# Fitting a minibinder to the molybdopterin synthase sulfur carrier subunit

The site on the molybdopterin synthase sulfur carrier subunit posed a problem of mixed chemistry. Aromatic and aliphatic side chains, which favor being covered, lay among arginines and carboxylates, which need water or polar partners. An 89-residue minibinder had to accommodate both kinds on one face.

Target sequence: MTTIRVVLPAPLRTMVGLEREVDVTVQGEVTQRAVLDVLEREYPALLGTIRGRADGRRRAFIRFFACEEDLSHEDPDAPLPEAVVAGREPYIVLGAMAGG

Starting binder: GDELVQQLQAHLLNLAEVSPYIDPVKQAGRIFLSEEYKPLLSEEAIKSLVKWAKNIKDEDKREKVLQMIKEIVKVGGFPNVDVDAIVAQ

Structure prediction before any mutation:
């Protein structure tokens, strides 16, 4: 099991009553998909806000970052950087009220 | 329109918030000139962002956002947008 620090944008934090960071525990390989799957399972109010509920694709104006790298167009099943897995750097979700 | 400008505003504020983890000025230039955002930018949209940003109450956040917009202007090649002149208005 691996604990990943996740940073959410303020509108999403407010929606689910979370602090600046939230810890997400992933079993198995640590990927963007795995982190987001756990996040949405633990906080169902986030379903559809980051990824489309039907297609699972990143929504317009949502971006994913880690270690100063924009991961938004990377393979969602590629392993996250070692620094993220080790808990030294967070996985960051950027974006706001996309699709107003 | 207003919805587009609001989305751009939200992204600038979001970048300013995560500055402990990433360089918001560097990333603003990269994100806003990407394929996703670049077609949405215009001189009018950028001027609107400056007019909004100069009125941000939090001084630290205001300065970070203005620096991000200056970077977008510089890297994006918007020579007719003078950020400092608009702020002085």
């Amino acid at each position: 099991m691996t604990t990943i620090r996740v940073v959410l944008p303020a509108p999403l934090r407010t929606m689910v009553g979370l602090e600046r960071e939230v810890d997400v525990t992933v079993q198995g390989e640590v990927t963007q998909r795995a982190v987001l799957d756990v996040l949405e399972r633990e906080y169902p109010a986030l379903l559809g806000t980051i990824r489309g509920r039907a297609d699972g694709r990143r929504r317009a104006f949502i971006r994913f970052f880690a270690c100063e790298e924009d991961l938004s167009h990377e393979d969602p099943d590629a392993p996250l950087p070692e620094a993220v897995v080790a808990g030294r750097e967070p996985y960051i979700v950027l974006g706001a009220m996309a699709g107003g | 329109g207003d919805e587009l400008v609001q989305q751009l505003q939200a992204h600038l504020l979001n970048l300013a918030e995560v500055s402990p983890y990433i360089d918001p000025v560097k990333q603003a230039g990269r994100i806003f000139l990407s394929e996703e955002y670049k077609p949405l930018l215009s001189e009018e949209a950028i001027k609107s962002l400056v007019k909004w940003a100069k009125n941000i109450k939090d001084e630290d956040k205001r300065e970070k956002v203005l620096q991000m917009i200056k970077e977008i202007v510089k890297v994006g090649g918007f020579p007719n947008v003078d950020v400092d002149a608009i702020v002085a208005q």

The binder met the target with its first two helices and the loops following them. Each trial applied several swaps to the baseline, the best design up to that point. All structures and effects on binding were computed, and none was measured.

## Trial 1: A10->Y/Y21->L/I31->V/E36->Y

Binder A10 lay against target A96, and I31 against target F65. Y21 covered target V7, P90 and I92 and hydrogen-bonded to target E21, while E36 formed salt bridges with target R58 and R63. On this prediction, the swaps would make binding much weaker. The variant could not be placed reliably. Leucine lacks a hydroxyl and tyrosine lacks a charge, so losses at 21 and 36 were plausible causes.

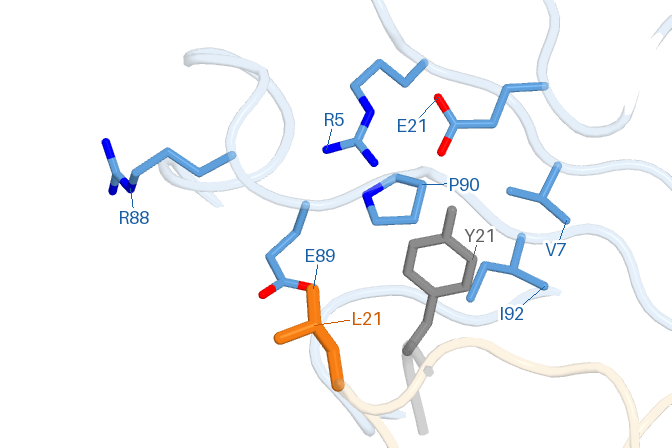
Y21->L near target V7, E21, P90 and I92, overlaid on the earlier pose, with the old side chain gray, the new one orange and target residues blue. These views use one predicted model apiece and draw its polar contacts as dashes; the text goes by what most predictions agree on, which may be fewer bonds.

## Trial 2: E17->Q/Y37->E

Binder E17 paired with target R13, and Y37 rested on target F61. Predicted affinity after these swaps was reduced, and the binding geometry was uncertain. Neutralizing an ion pair or placing a carboxylate against a phenyl ring could each have been costly.

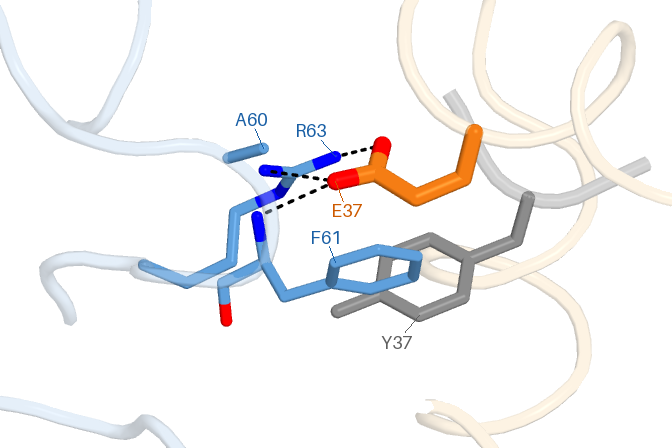
Y37->E beside target F61 and R63.

## Trial 3: A10->L/Y37->R

Binder A10 touched target A96, and Y37 touched target F61. For this pair, predicted binding was far lower, with no dependable pose. Leucine may have crowded a close approach, and arginine may have been repelled by nearby target R63.

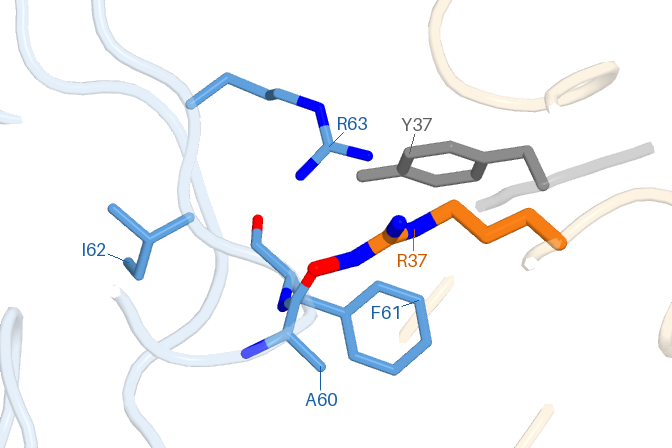
Y37->R beside target F61, I62 and R63.

## Trial 4: Q7->V/I31->Y/E36->R

Binder Q7 grazed target F61, A96 and M97, I31 met target F65, and E36 bridged target R58 and R63. According to the prediction, the variant bound worse than the baseline. Its placement was unresolved, but reversing a charge that faced arginines was a likely liability.

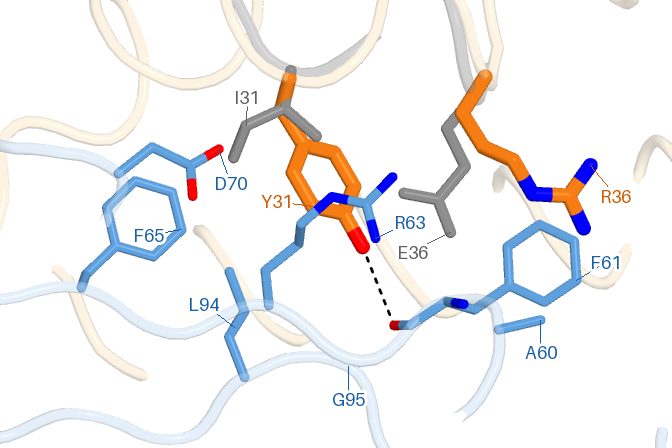
E36->R and I31->Y near target F61, R63 and F65.

## Trial 5: E17->M/Y21->V/R30->G/I31->N

The binder was altered at E17, the partner of target R13; at Y21, over target V7, P90 and I92; at R30, which brushed target E68; and at I31, on target F65. Its predicted grip was greatly loosened, and no convincing pose emerged. Lost nonpolar surface at 21 and 31 may have contributed, as may a glycine destabilizing the second helix.

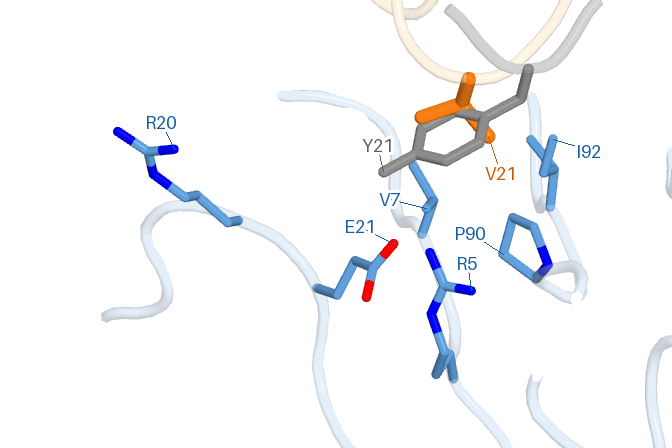
Y21->V near target V7, E21, P90 and I92.

## Trial 6: P20->E/Y37->F

Binder P20 had no lasting target contact, and Y37 lay on target F61. On this prediction, the pair would make binding stronger. E20 formed a salt bridge with target R20, while F37 kept the ring contact without a hydroxyl. The new ion pair or the removal of proline from a helix may have helped, though neither swap was tested alone. Both entered the baseline.

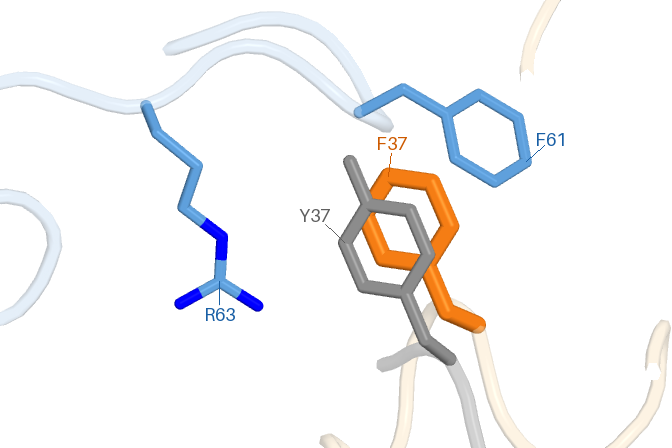
Y37->F beside target F61 and R63.

## Trial 7: Q7->I/I22->Y/E36->Q

In this baseline, binder Q7 touched target F61 and M97, I22 touched target E68, and E36 still bridged target R58 and R63. Predicted affinity after the swaps was sharply reduced, leaving the pose in doubt. Glutamine preserved glutamate's shape but not its charge, which may have mattered, as may the added bulk at 22.

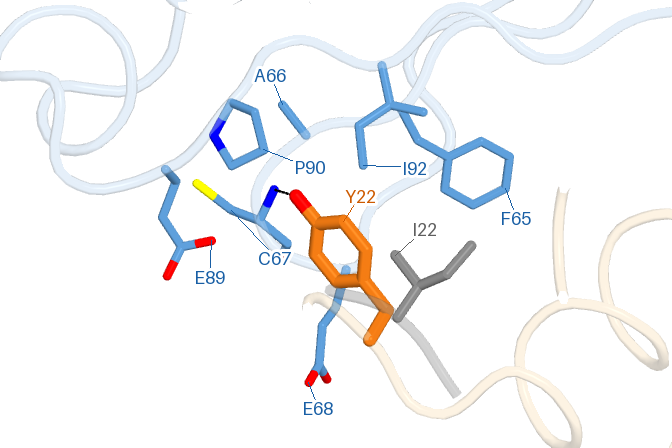
I22->Y near target F65, E68 and I92.

## Trial 8: Q27->H/I31->V/F37->L/L40->A

Binder Q27 and I31 shared target F65, with Q27 also hydrogen-bonding to target E68. F37 and L40 shared target F61. For these swaps, predicted binding was lower. H27 preserved the hydrogen bonds, V31 touched target R63 and F65, and L37 still met F61, but A40 fell out of contact. Thinner coverage of target F61 was a reasonable explanation.

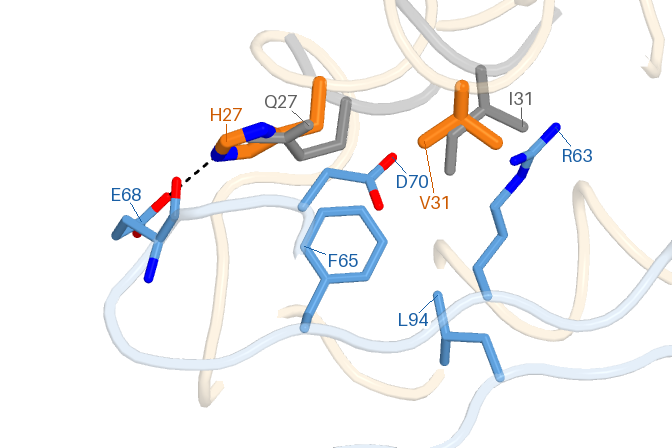
Q27->H and I31->V near target R63, F65 and E68.

## Trial 9: E17->Q/Y21->V/I31->L

Binder E17 now only skimmed target A10 and R13. Y21 retained its packing and its hydrogen bond to target E21, and I31 sat on target F65. According to the prediction, this variant bound far worse than the baseline. Q17 remained marginal, V21 reached target P90 and I92 but neither V7 nor E21, and L31 met target R63 instead of F65. Poorer fit at both nonpolar patches probably contributed.

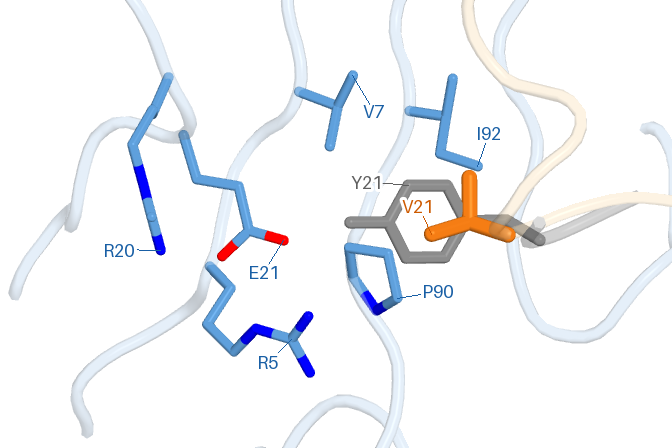
Y21->V near target V7, E21, P90 and I92.

## Trial 10: H11->F/R30->K/L40->H/V87->A

The binder was altered at H11, which touched target F61 and G95 and hydrogen-bonded to the F61 backbone; at L40, also on F61; and at R30 and V87, which had no steady contacts. Its predicted grip was tightened.

F11 gave up the hydrogen bond and lay against target R63, L94 and G95. H40 stayed on target F61, binder L4 joined it there, and K30 and A87 made no steady contact. A nonpolar ring may have suited the surface around target L94, although its effect was not isolated. All four swaps were carried forward.

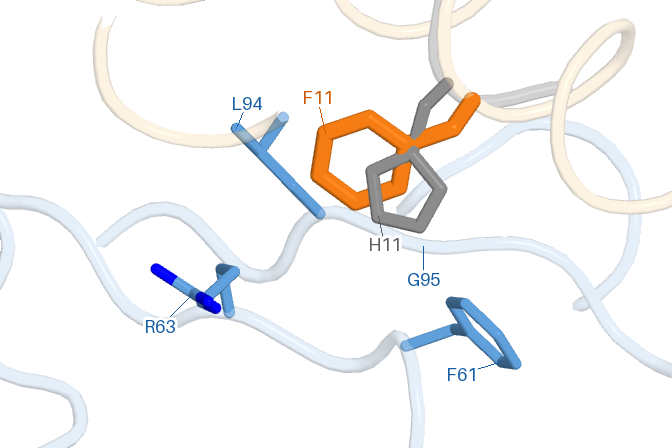
H11->F among target F61, R63, L94 and G95.

## Trial 11: L4->I/E20->P/I31->V/E59->K

Binder L4 touched target F61, E20 paired with target R20, I31 touched target F65, and E59 had no stable partner on the target. On this prediction, the swaps would make binding weaker. I4 and V31 kept their predecessors' contacts, with V31 adding target R63, while P20 and K59 engaged nothing. Proline removed the salt bridge and may also have strained the first helix.

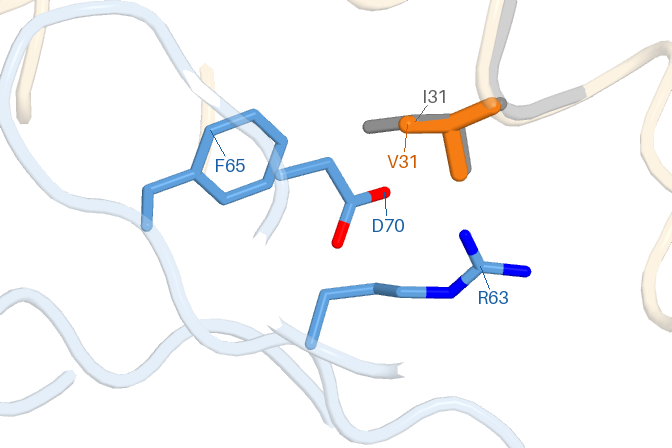
I31->V near target R63, F65 and D70.

## Trial 12: I31->D/S34->D

Binder I31 lay on target F65, and S34 hydrogen-bonded to target R63. Predicted affinity after these swaps was greatly reduced. Both aspartates formed salt bridges with target R63, and D34 hydrogen-bonded to target H73. However, D31 left F65 and approached the like charge of target D70. The new ion pairs apparently could not offset repulsion and lost nonpolar contact.

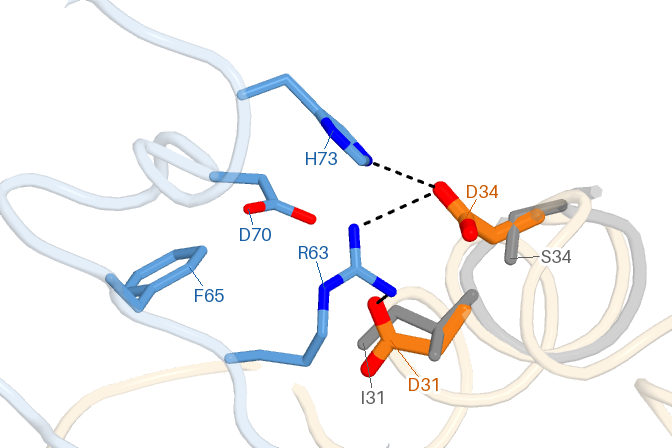
I31->D and S34->D near target R63, F65, D70 and H73.

## Trial 13: V18->Q/H40->L

Binder V18 rested on target L94, and H40 on target F61. For this pair, predicted binding was lower. L40 kept its contact, and Q18 touched both target I92 and L94. Placing an amide against aliphatic side chains may have cost hydration without supplying a polar partner, though the return to leucine at 40 could have shared the blame.

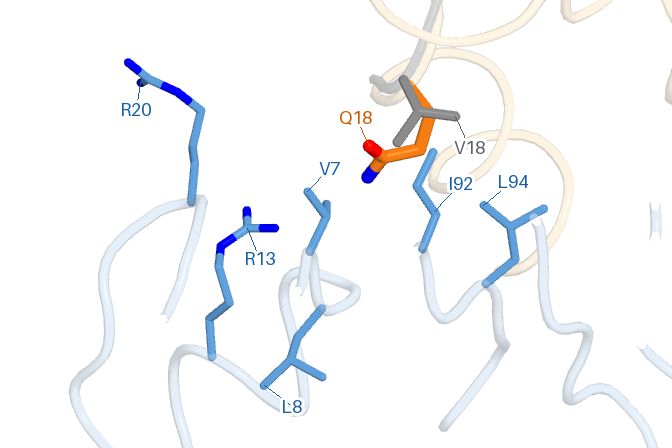
V18->Q near target V7, I92 and L94.

## Trial 14: E17->I/I22->V/I31->R/F37->N

Binder E17 made a backbone hydrogen bond to target R20, I22 and I31 lay on target F65, and F37 touched target F61 and R63. According to the prediction, the variant bound far worse than the baseline, with no trustworthy pose. Polar replacements at 31 and 37 probably matched the target's phenylalanines poorly.

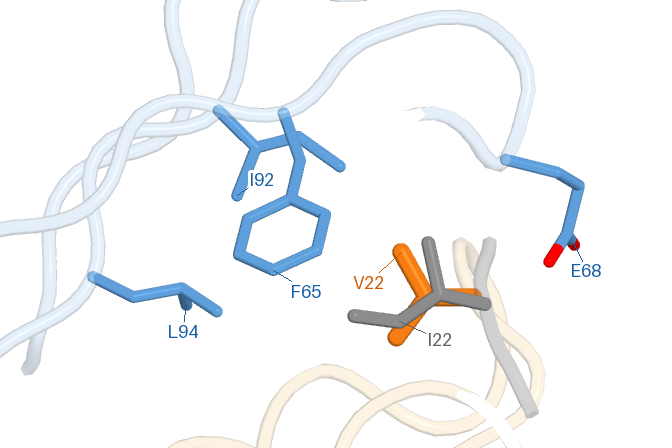
I22->V near target F65, E68 and I92.

## Trial 15: E3->D/E17->F/H40->F

The binder was altered at E3, which had no regular target contact; at E17, whose backbone bonded to target R20; and at H40, on target F61. Its predicted grip was loosened. F17 kept the backbone bond and lay against target R13 and R20, F40 stayed on F61, and D3 remained unengaged. Binder I22 lost target F65, but the contacts gave no clear explanation. Less negative charge near the arginines was one possibility.

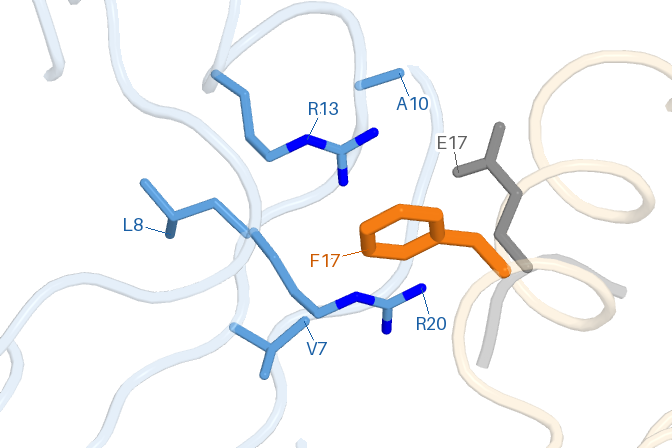
E17->F near target A10, R13 and R20.

## Trial 16: F11->W/Y21->W/E36->F

Binder F11 met target R63, L94 and G95. Y21 covered target P90 and I92 and bonded to target E21, and E36 bridged target R58 and R63. On this prediction, the larger rings would make binding weaker. W11 added a hydrogen bond to the target F61 backbone, W21 spread onto target V7 and R20, and F36 lay on target A60 and F61. The salt bridges and the bond to E21 were gone, however, and broader packing apparently did not compensate.

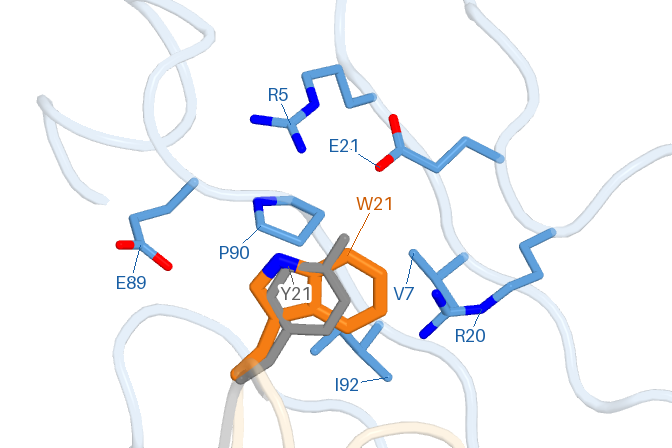
Y21->W near target V7, R20, E21, P90 and I92.

## Trial 17: N14->S/E36->D

Binder N14 touched target P9 and L94 and hydrogen-bonded to the target G95 backbone. E36 bridged target R58 and R63 and bonded to the target F61 backbone. Predicted affinity after these swaps was improved.

S14 kept L94 and the G95 bond, and D36 kept its salt bridges while releasing F61. Binder Q7 and A10 gained target M97, and L8 gained target F61. The shorter side chains may have let the first helix settle more favorably while preserving key polar interactions. Both swaps joined the baseline.

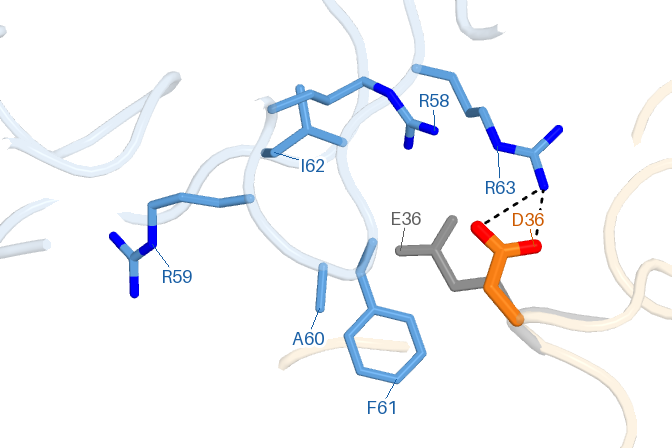
E36->D near target R58, F61 and R63.

## Trial 18: L4->I/E20->K/I31->V

Binder L4 touched target F61, E20 paired with target R20, and I31 lay against target R63 and F65. For these swaps, predicted binding was higher, and all three were kept. I4 and V31 retained the same partners, while K20 had none. Binder V18 gained target I92, and Q27 regained its bond to the target E68 backbone.

The salt bridge at 20 was thus dispensable here. Trial 11 had shared I4 and V31, which suggested that its proline, its K59 or its earlier baseline accounted for the difference.

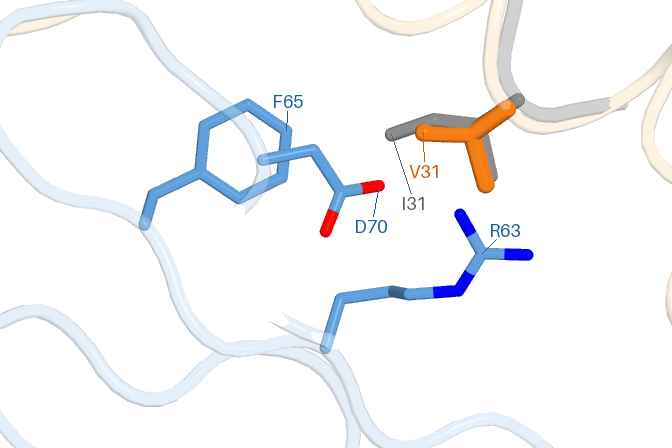
I31->V beside target R63, F65 and D70.

## What the predictions favored

The design from trial 18 was the best overall, with a confidently modelled interface and far stronger predicted binding than the start.

Final binder: GDEIVQQLQAFLLSLAEVSKYIDPVKQAGKVFLSEDFKPHLSEEAIKSLVKWAKNIKDEDKREKVLQMIKEIVKVGGFPNVDVDAIAAQ

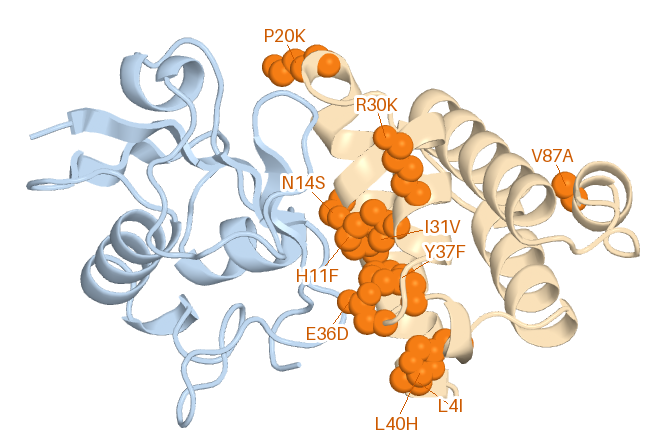
The final complex, with the target pale blue, the binder pale orange and side chains that differ from the start shown as orange spheres.

Because swaps always came in groups, preferences at single positions remained inferences. The predictions favored covering the target's nonpolar patches. Target F61 took an aromatic ring at binder 37, supported by I4, Q7, L8 and H40. Target F65 took compact branched side chains, with isoleucine at 22 and valine or isoleucine at 31. Target L94 took phenylalanine at 11 and valine at 18, while tyrosine at 21 covered target P90 and I92 and bonded to target R5 and E21.

Around these patches, the favored polar groups were an acid at binder 36 for target R58 and R63, glutamate at 17 for target R13, and serine at 14 for the target G95 backbone. S34 bonded to target R63, and D23 and Q27 to target E68.

The predictions argued against removing the charge at binder 17 or 36, replacing Y21, enlarging A10, or putting polar or charged side chains at 18, 31 or 37. Extra contacts were no guarantee of better predicted binding when they displaced a well-matched interaction.